# Mutating a minibinder against a surface-adhesin protein E-like domain

The target is a surface-adhesin protein E-like domain-containing protein from Betaproteobacteria.

Target sequence: MLGIAVCLLAAPGWANGPWEVVLETPAEVVAVDRSSLRRDTHRVSFRERRSLRGGQLDAYSQRPLREVLVKRVIDCRTRRIATLSNAVFSNDDALVEHRAVHLSDAVWKSVRQDDPVFRQVCGGS

Starting binder: MDEELVDKIEEEIEKLREELEKNPGEKFVVPIPTSSGIYEVEFSYQKDEDEGENYYRFRYRRYKREN

Predicted complex (target, then binder):
């Protein structure tokens, strides 16, 4: 007798929406918005979401911090990454802090080849 | 979270960039319309002395209007 588990109903492109989790730790869950990927030569810009788990509070308002929306750019040829903006949200979806830099002023840092965000964005996965 | 608000704030930087950068630390309150309403957003250009980095800072400001 052959037992067959049939799980064939997953539709292409719909399984998890646009956000794909690439890292989960006790402090945070990191996801990449696949629909936000924009390529300009070797550089890929994208949105990253960090869902905070640690009960961190905003020092000013004392509201719990829940989410950080981050825009980043990776140069996939040289393995360098820069953060272009971050927006921090409290538990009531209020924007409590938001920073951005222009690309010409961005600080580029090396990223490891095995970095989960780098692999998702540049690795051809 | 309100990703539309974030996007519209960042689009507004390009319109204000020259004035913001000429006046570091100065606060500009700009109305930002979204599909959920109009938000008053404080824009400023900041210098980070510790890292030597310069950045735009945005804070959501709620003004309680006198009743």
């Amino acid at each position: 007798m052959l037992g067959i588990a049939v799980c064939l109903l997953a539709a292409p492109g719909w399984a998890n929406g646009p956000w794909e989790v690439v890292l989960e730790t006790p402090a945070e869950v990191v996801a990449v918005d696949r629909s936000s990927l924009r390529r300009d030569t070797h550089r890929v810009s994208f949105r990253e979401r960090r869902s905070l788990r640690g009960g961190q509070l905003d020092a000013y308002s004392q509201r719990p911090l829940r989410e950080v929306l981050v825009k980043r750019v990776i140069d996939c040829r040289t393995r360098r990454i820069a953060t272009l903006s971050n927006a921090v949200f409290s538990n009531d979806d209020a924007l409590v802090e938001h920073r951005a830099v222009h690309l010409s002023d961005a600080v580029w840092k090396s990223v490891r080849q095995d970095d989960p965000v780098f692999r998702q964005v540049c690795g051809g996965s | 979270m309100d990703e539309e608000l974030v996007d519209k704030i960042e689009e507004e930087i390009e319109k204000l960039r020259e004035e913001l950068e000429k006046n570091p630390g100065e606060k500009f309150v700009v109305p930002i319309p979204t599909s959920s309403g109009i938000y008053e957003v404080e824009f400023s250009y900041q210098k980070d002395e510790d890292e030597g980095e310069n950045y735009y800072r945005f804070r959501y400001r709620r003004y309680k209007r006198e009743n």

Every structure and binding outcome here comes from prediction, with nothing measured in the laboratory.

## Met1Ala + Tyr55Phe + Phe58Thr

What happens when three binder side chains shrink together? Met1 rests on the target's Arg49 and Phe89. On the binder's third strand, Tyr55 lies against target Arg99, while Phe58 covers target His98, Arg99 and Ala100 and pairs its backbone with His98.

The mutant ranks better and becomes the template for further mutations. Ala1 has no stable contact, Phe55 stays on Arg99, and Thr58 keeps the backbone pairing while adding a hydrogen bond to His98. Threonine suits strands and polar neighbors, which may help, but no single mutation can be credited.

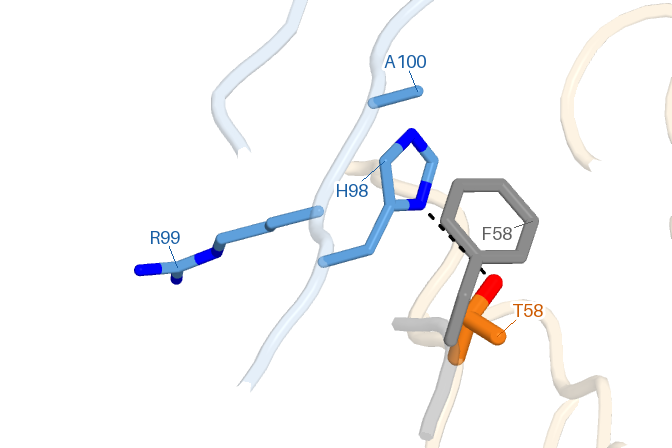
Phe58Thr beside target His98, Arg99 and Ala100, with the old side chain gray, the new one orange and target residues blue. These views use one predicted model apiece and draw its polar contacts as dashes; only those that persist from model to model count as bonds in the text.

## Val6Ala

Can the binder's first helix spare a little bulk? Val6 sits against target Phe89.

The mutant ranks far worse, and the binder has no reliable placement on the target. Valine's branched side chain probably fills a hydrophobic patch that alanine is too short to reach.

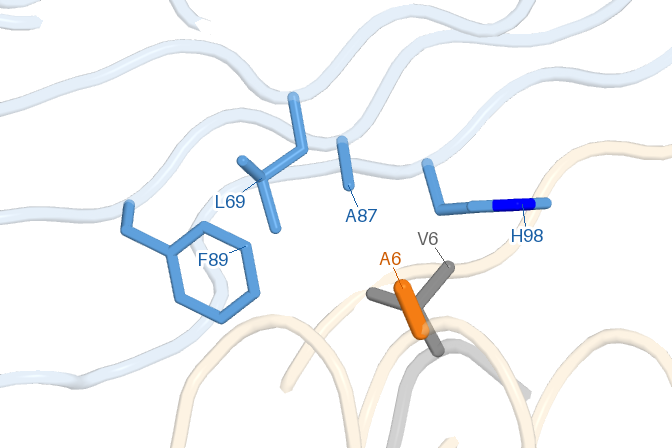
Val6Ala near target Leu69, Ala87, Phe89 and His98.

## Glu10Trp

Can a large ring replace a charge on the same helix? Glu10 forms a salt bridge with target Lys71 and hydrogen bonds with target Ser85 and His98, also packing against Lys71 and His98.

Predicted binding is greatly reduced, and no dependable complex emerges. Tryptophan has no negative charge and cannot accept hydrogen bonds as a carboxylate does, so it likely dismantles this polar network.

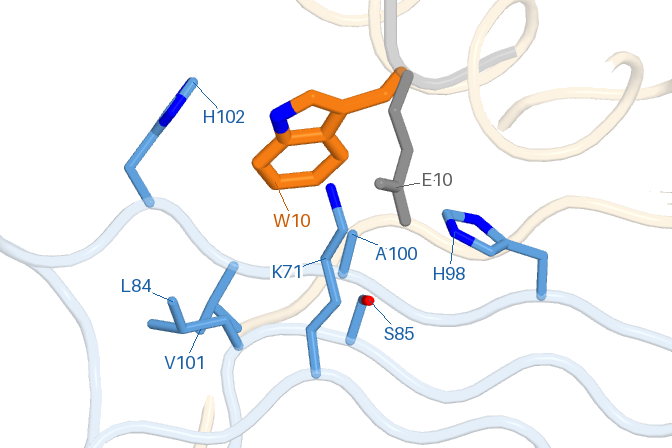
Glu10Trp among target Lys71, Ser85, His98 and Ala100.

## Val6Asn + Ile13Asn + Thr58Gln

How do amide side chains fare at the interface? Binder Val6 contacts target Phe89, Ile13 grazes target His98 and Ala100, and Thr58 hydrogen-bonds to His98.

This mutant is predicted to bind much worse, with its position left uncertain. Losing hydrophobic contact at position 6 would fit the Val6Ala result, although the other mutations may contribute.

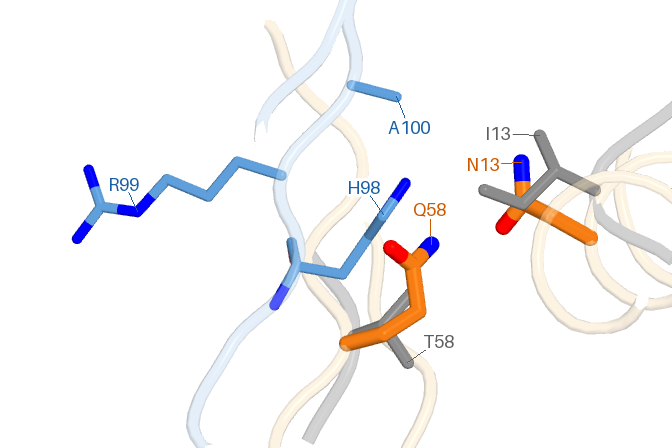
Thr58Gln and Ile13Asn near target His98, Arg99 and Ala100.

## Tyr56Phe

What does the hydroxyl of binder Tyr56 contribute? This strand residue pairs its backbone with target Ala100, touches Ala100 and target His102, and hydrogen-bonds to His102.

Predicted binding is essentially unchanged, so the template stays. Phe56 retains the backbone pairing and leans on His102 without the hydrogen bond, suggesting that the hydroxyl is dispensable.

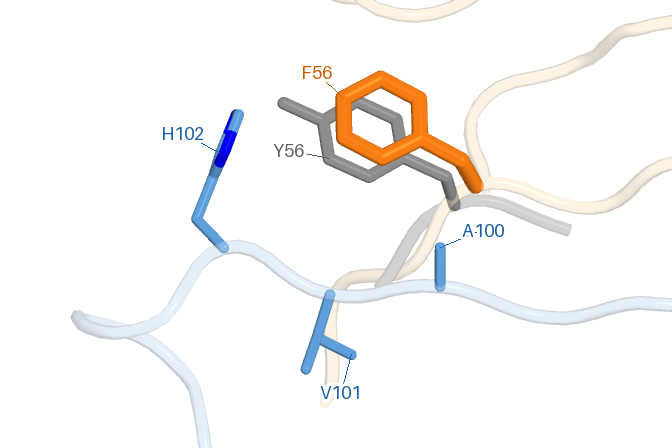
Tyr56Phe beside target Ala100, Val101 and His102.

## Asp2Asn

Does the charge near the binder's N-terminus matter? Asp2, in a loop, lies against target Phe89.

The mutant ranks about level with the template and is not kept. Asn2 preserves that contact and adds a hydrogen bond to target Glu67. A bond at a chain end may gain little over bonding to water.

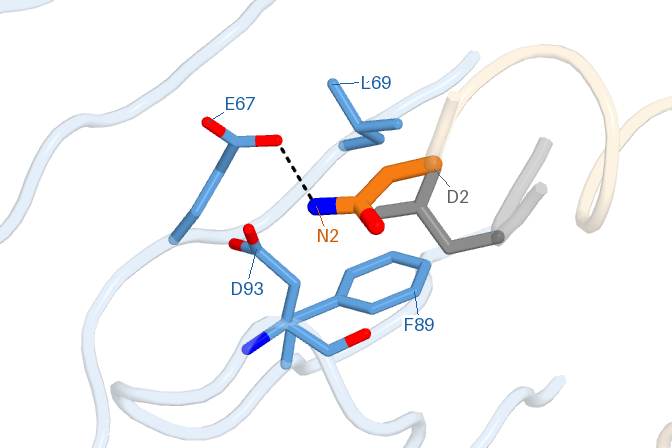
Asp2Asn near target Glu67, Leu69, Phe89 and Asp93.

## Glu3Asn

What if a shorter, neutral residue takes position 3? Binder Glu3, early in the first helix, forms a salt bridge with target Arg47 and touches target Leu69.

Predicted binding holds steady, and Glu3 remains. Asn3 hydrogen-bonds to Arg47, perhaps an adequate substitute. Elsewhere, binder Arg57 and Arg59 meet target Glu97, Arg59 through a salt bridge, while Thr58 loses its extra hydrogen bond to target His98.

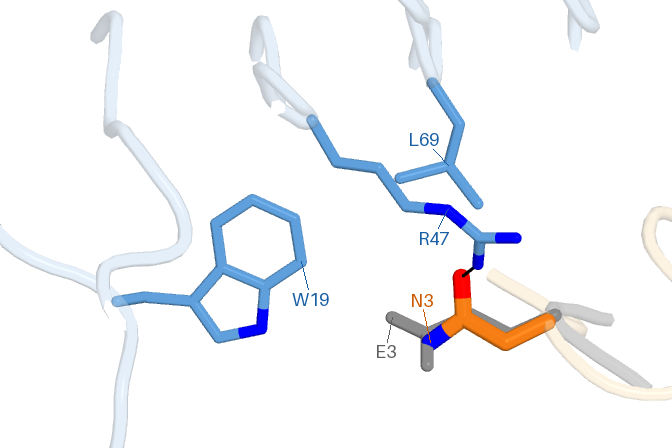
Glu3Asn beside target Trp19, Arg47 and Leu69.

## Val41Ala

Does a residue away from the interface count? Val41, on the binder's second strand, has no lasting contact with the target.

Predicted binding is improved, and this mutant becomes the template. Ala41 makes no stable contact either. Binder Arg57 and Arg59 now engage target Glu97, while Thr58 keeps only its backbone pairing with target His98 and Glu3 eases off target Leu69. Similar changes at Glu97 brought no gain with Glu3Asn, so the contacts do not explain this result.

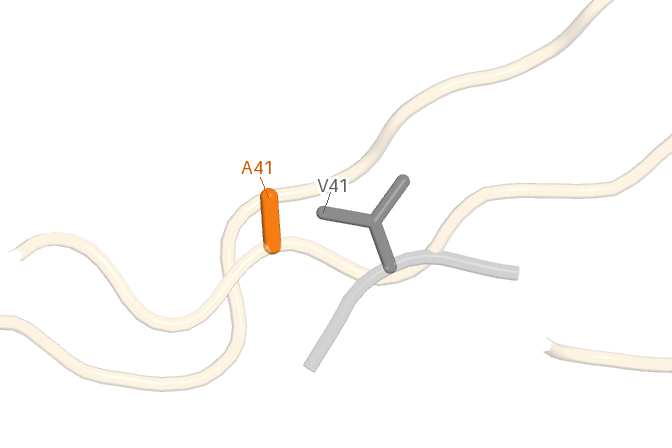
Val41Ala, with no target residue close enough to be drawn.

## Glu3Ile

Would position 3 suit a hydrophobic residue? In the current template, binder Glu3 only brushes target Trp19, Arg47 and Leu69.

The ranking hardly moves, and the mutation is dropped. Ile3 skims the same residues, apparently too loosely for its hydrophobic surface to matter.

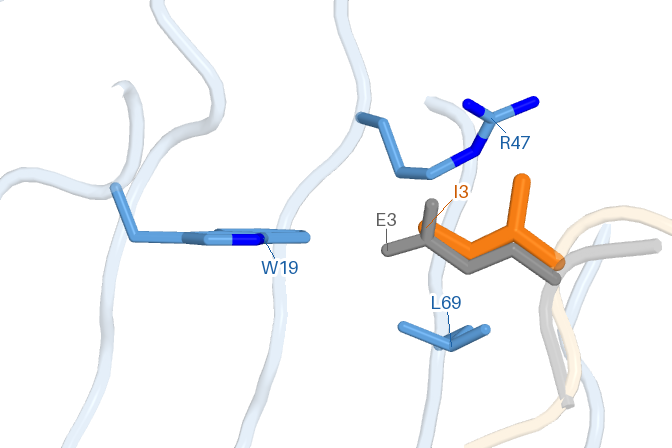
Glu3Ile near target Trp19, Arg47 and Leu69.

## Glu10Trp

How does tryptophan fare now that the template carries Ala41? Binder Glu10 still links target Lys71, Ser85 and His98.

The mutant ranks far worse. This time the binder does settle on the target, with Trp10 against Ser85, Ala100 and Val101, and binder Asp7 forming a salt bridge to Lys71. Those contacts seem a poor exchange for the glutamate's network.

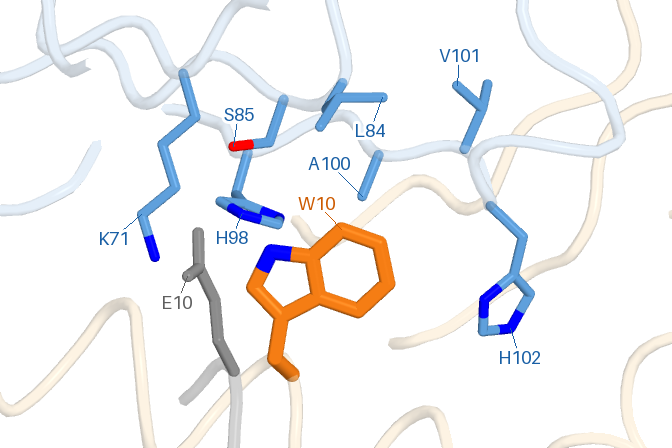
Glu10Trp among target Lys71, Ser85, His98, Ala100 and Val101.

## Glu3Ile + Glu10Trp + Tyr56Phe

What do these mutations do in combination? Binder Glu3 lightly touches target Trp19, Arg47 and Leu69, Glu10 bonds with target Lys71, Ser85 and His98, and Tyr56 pairs with and rests on target Ala100.

Predicted binding is reduced. Ile3 stays peripheral, Phe56 keeps the pairing and touches target His102, and Trp10 lies against Lys71, Ser85 and Ala100 without polar bonds. Glu10Trp is the likely cause, since each of the others was neutral alone.

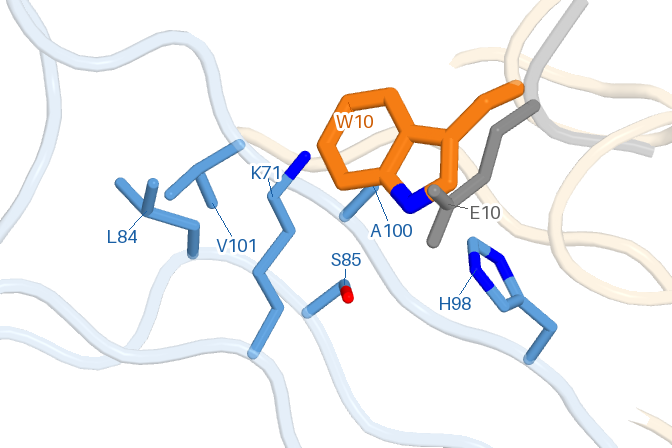
Glu10Trp beside target Lys71, Ser85, His98 and Ala100.

## Tyr56Phe

Does the hydroxyl matter in the Ala41 template? Here binder Tyr56 contacts target Ala100 through both backbone and packing, with no hydrogen bond to target His102.

The mutant is predicted to bind about as well, and tyrosine stays. Phe56 keeps the backbone bond and touches His102, which also gains a hydrogen bond from binder Glu21. Either aromatic ring appears to serve.

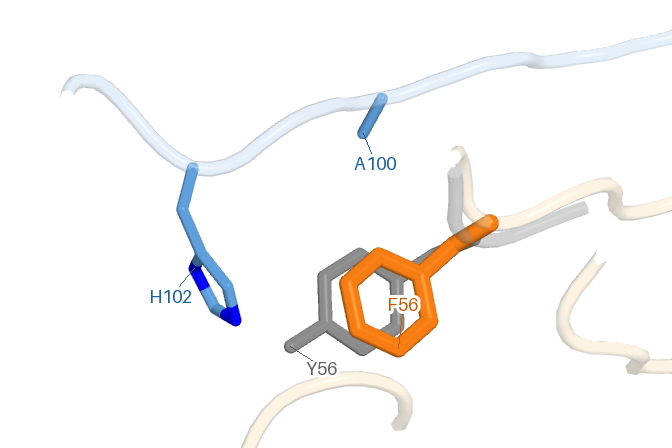
Tyr56Phe beside target Ala100 and His102.

## Glu3Lys + Tyr56His + Arg57Lys

How does the interface respond to a charge reversal and two strand substitutions? Binder Glu3 is at the fringe near target Trp19, and Tyr56 pairs with target Ala100. Arg57 forms a salt bridge with target Glu97 but also sits near positively charged target Arg99.

The mutant ranks far worse. Yet Lys3 touches Trp19 and forms a salt bridge with target Asp33, His56 keeps the pairing and hydrogen-bonds to target His102, and Lys57 preserves the bridge to Glu97. Tyr56's packing on Ala100 is lost, as is binder Asp2's on target Phe89, but the contacts give no clear explanation for so large a drop.

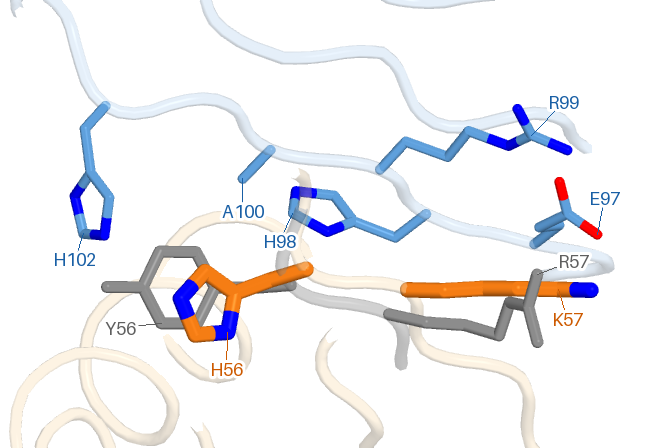
Tyr56His and Arg57Lys along target Glu97, Arg99, Ala100 and His102.

## Glu12Thr

What about another residue on the binder's first helix? Glu12 makes no consistent contact with the target.

Predicted binding is about the same, and the template is retained. Thr12 also stays clear of the target, which probably explains the tolerance.

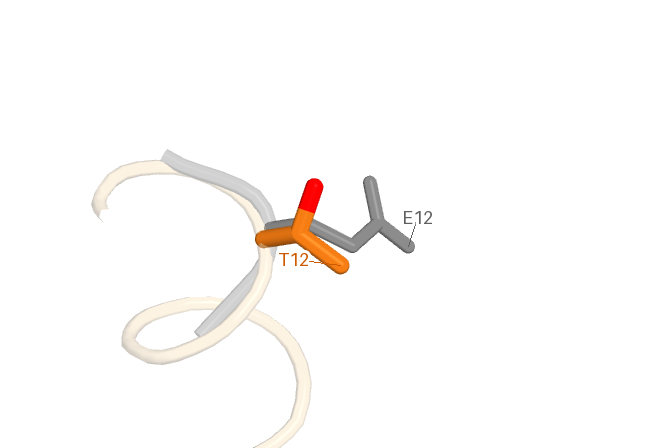
Glu12Thr, with no target residue near enough to be drawn.

## Arg59Glu

Can position 59 take the opposite charge? Binder Arg59, on the third strand, lies against the target's Tyr60 and Glu97 and forms a salt bridge with the latter.

This mutant is predicted to bind worse. Glu59 loses those contacts and puts a negative charge beside Glu97, likely turning attraction into repulsion.

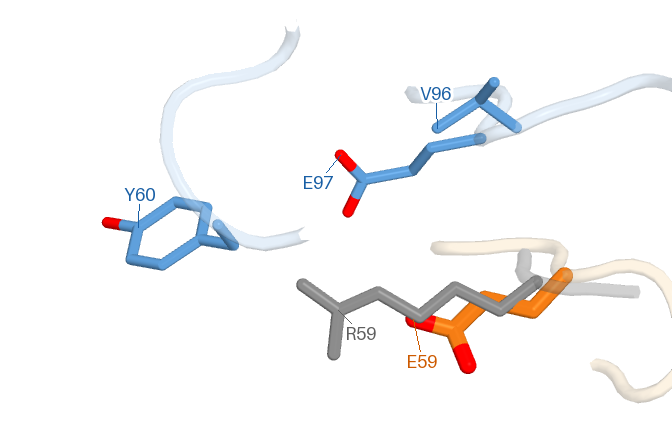
Arg59Glu near target Tyr60, Val96 and Glu97.

## Ala1Pro + Glu10Trp + Asn54Trp

What follows from placing rings at three separate binder sites? Ala1 now touches target Glu67, Leu69 and Phe89, and its backbone hydrogen-bonds to Glu67 and target Asp93. Glu10 holds its network with target Lys71, Ser85 and His98, while Asn54 just reaches target Val101 and Asp105.

Predicted binding is sharply reduced. Pro1 keeps the packing but loses the backbone bonds, Trp54 remains marginal, and Trp10 only rests on target Ser85 and Ala100. Glu10Trp alone does comparable damage, so little can be concluded about the other two.

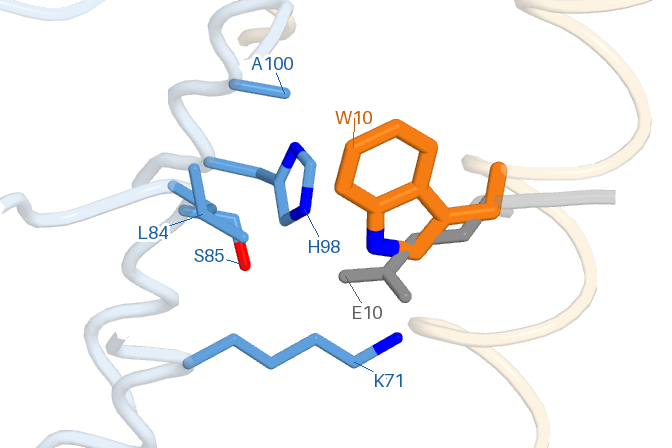
Glu10Trp near target Lys71, Ser85, His98 and Ala100.

## Glu3Gln + Phe55Ile + Arg57Asp

What if the binder trades a ring for a branched chain and alters two charges? Glu3 grazes target Trp19, Arg47 and Leu69, Phe55 lies on target Arg99, and Arg57 forms a salt bridge with target Glu97.

The mutant ranks much worse, and the binder shifts position. Gln3 touches Arg47, Ile55 moves to target Val107, and Asp57 lands near the like-charged target Asp105. The original backbone pairs break, with binder residues 57 and 58 now bonding to target Ala100. Losing the contacts at 55 and 57 may let the strand slip, though neither mutation is tested alone.

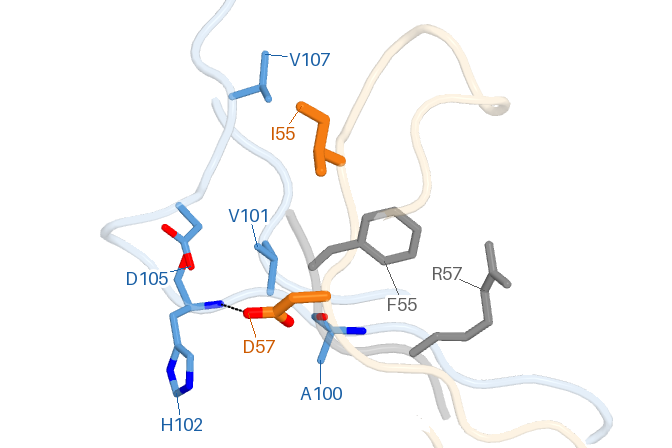
Arg57Asp and Phe55Ile near target Ala100, Val101, His102, Asp105 and Val107, with the old binder laid onto the new pose.

## Tyr60Ile

Does a branched aliphatic side chain suit position 60? The binder's Tyr60, on the third strand, makes only glancing contact with target Leu95 and Val96.

The mutant ranks better and becomes the template. Ile60 packs against Leu95, even as binder Arg17 loses a hydrogen bond to target His102 and Glu3 nears the like-charged target Asp33. Isoleucine favors strands and may fit the leucine more snugly than a flat ring does.

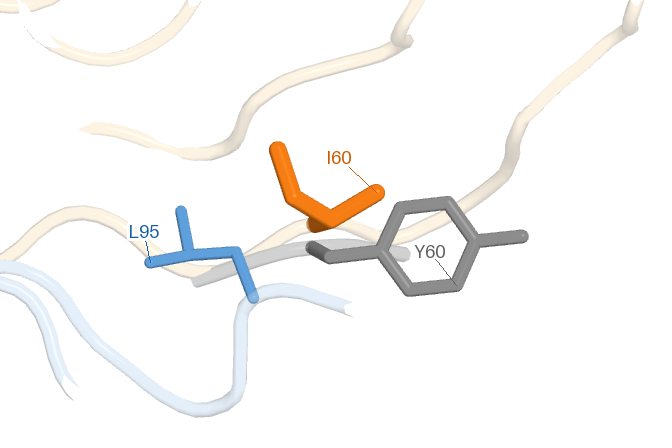
Tyr60Ile beside target Leu95.

## What the target wants from a binder

The best design carries Met1Ala + Val41Ala + Tyr55Phe + Phe58Thr + Tyr60Ile. It ranks far better than the starting binder, and its interface is predicted with confidence.

Final binder: ADEELVDKIEEEIEKLREELEKNPGEKFVVPIPTSSGIYEAEFSYQKDEDEGENFYRTRIRRYKREN

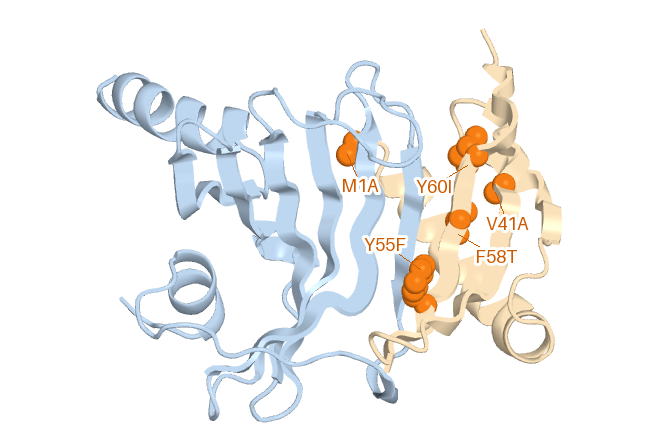
The final complex, with the target pale blue, the binder pale orange and side chains that differ from the start as orange spheres.

The predictions favor a helix and a strand working together. On the binder's helix, position 10 wants a glutamate to link target Lys71, Ser85 and His98. Position 6 wants a hydrophobic side chain such as valine against target Ala87 and Phe89. Binder Leu5, Asp7 and Ile9 also contact target Leu95, Arg47 and His98, respectively, although they are untested.

On the strand, the favored designs pair the backbones of binder residues 56 and 58 with target Ala100 and His98. Position 56 accepts tyrosine or phenylalanine, position 59 prefers a positive charge facing target Glu97, and position 60 does better with isoleucine against target Leu95. Phe55 on target Arg99, Arg57 by Glu97, and Thr58 belong to the best design, though their separate contributions are unknown. Alanine is favored at 41 for reasons that remain unclear, and positions 2, 3 and 12 tolerate the single mutations tried.

The predictions argue against shrinking Val6, putting tryptophan at position 10, placing a negative charge at 59, or making combinations that shift the strand's pairing.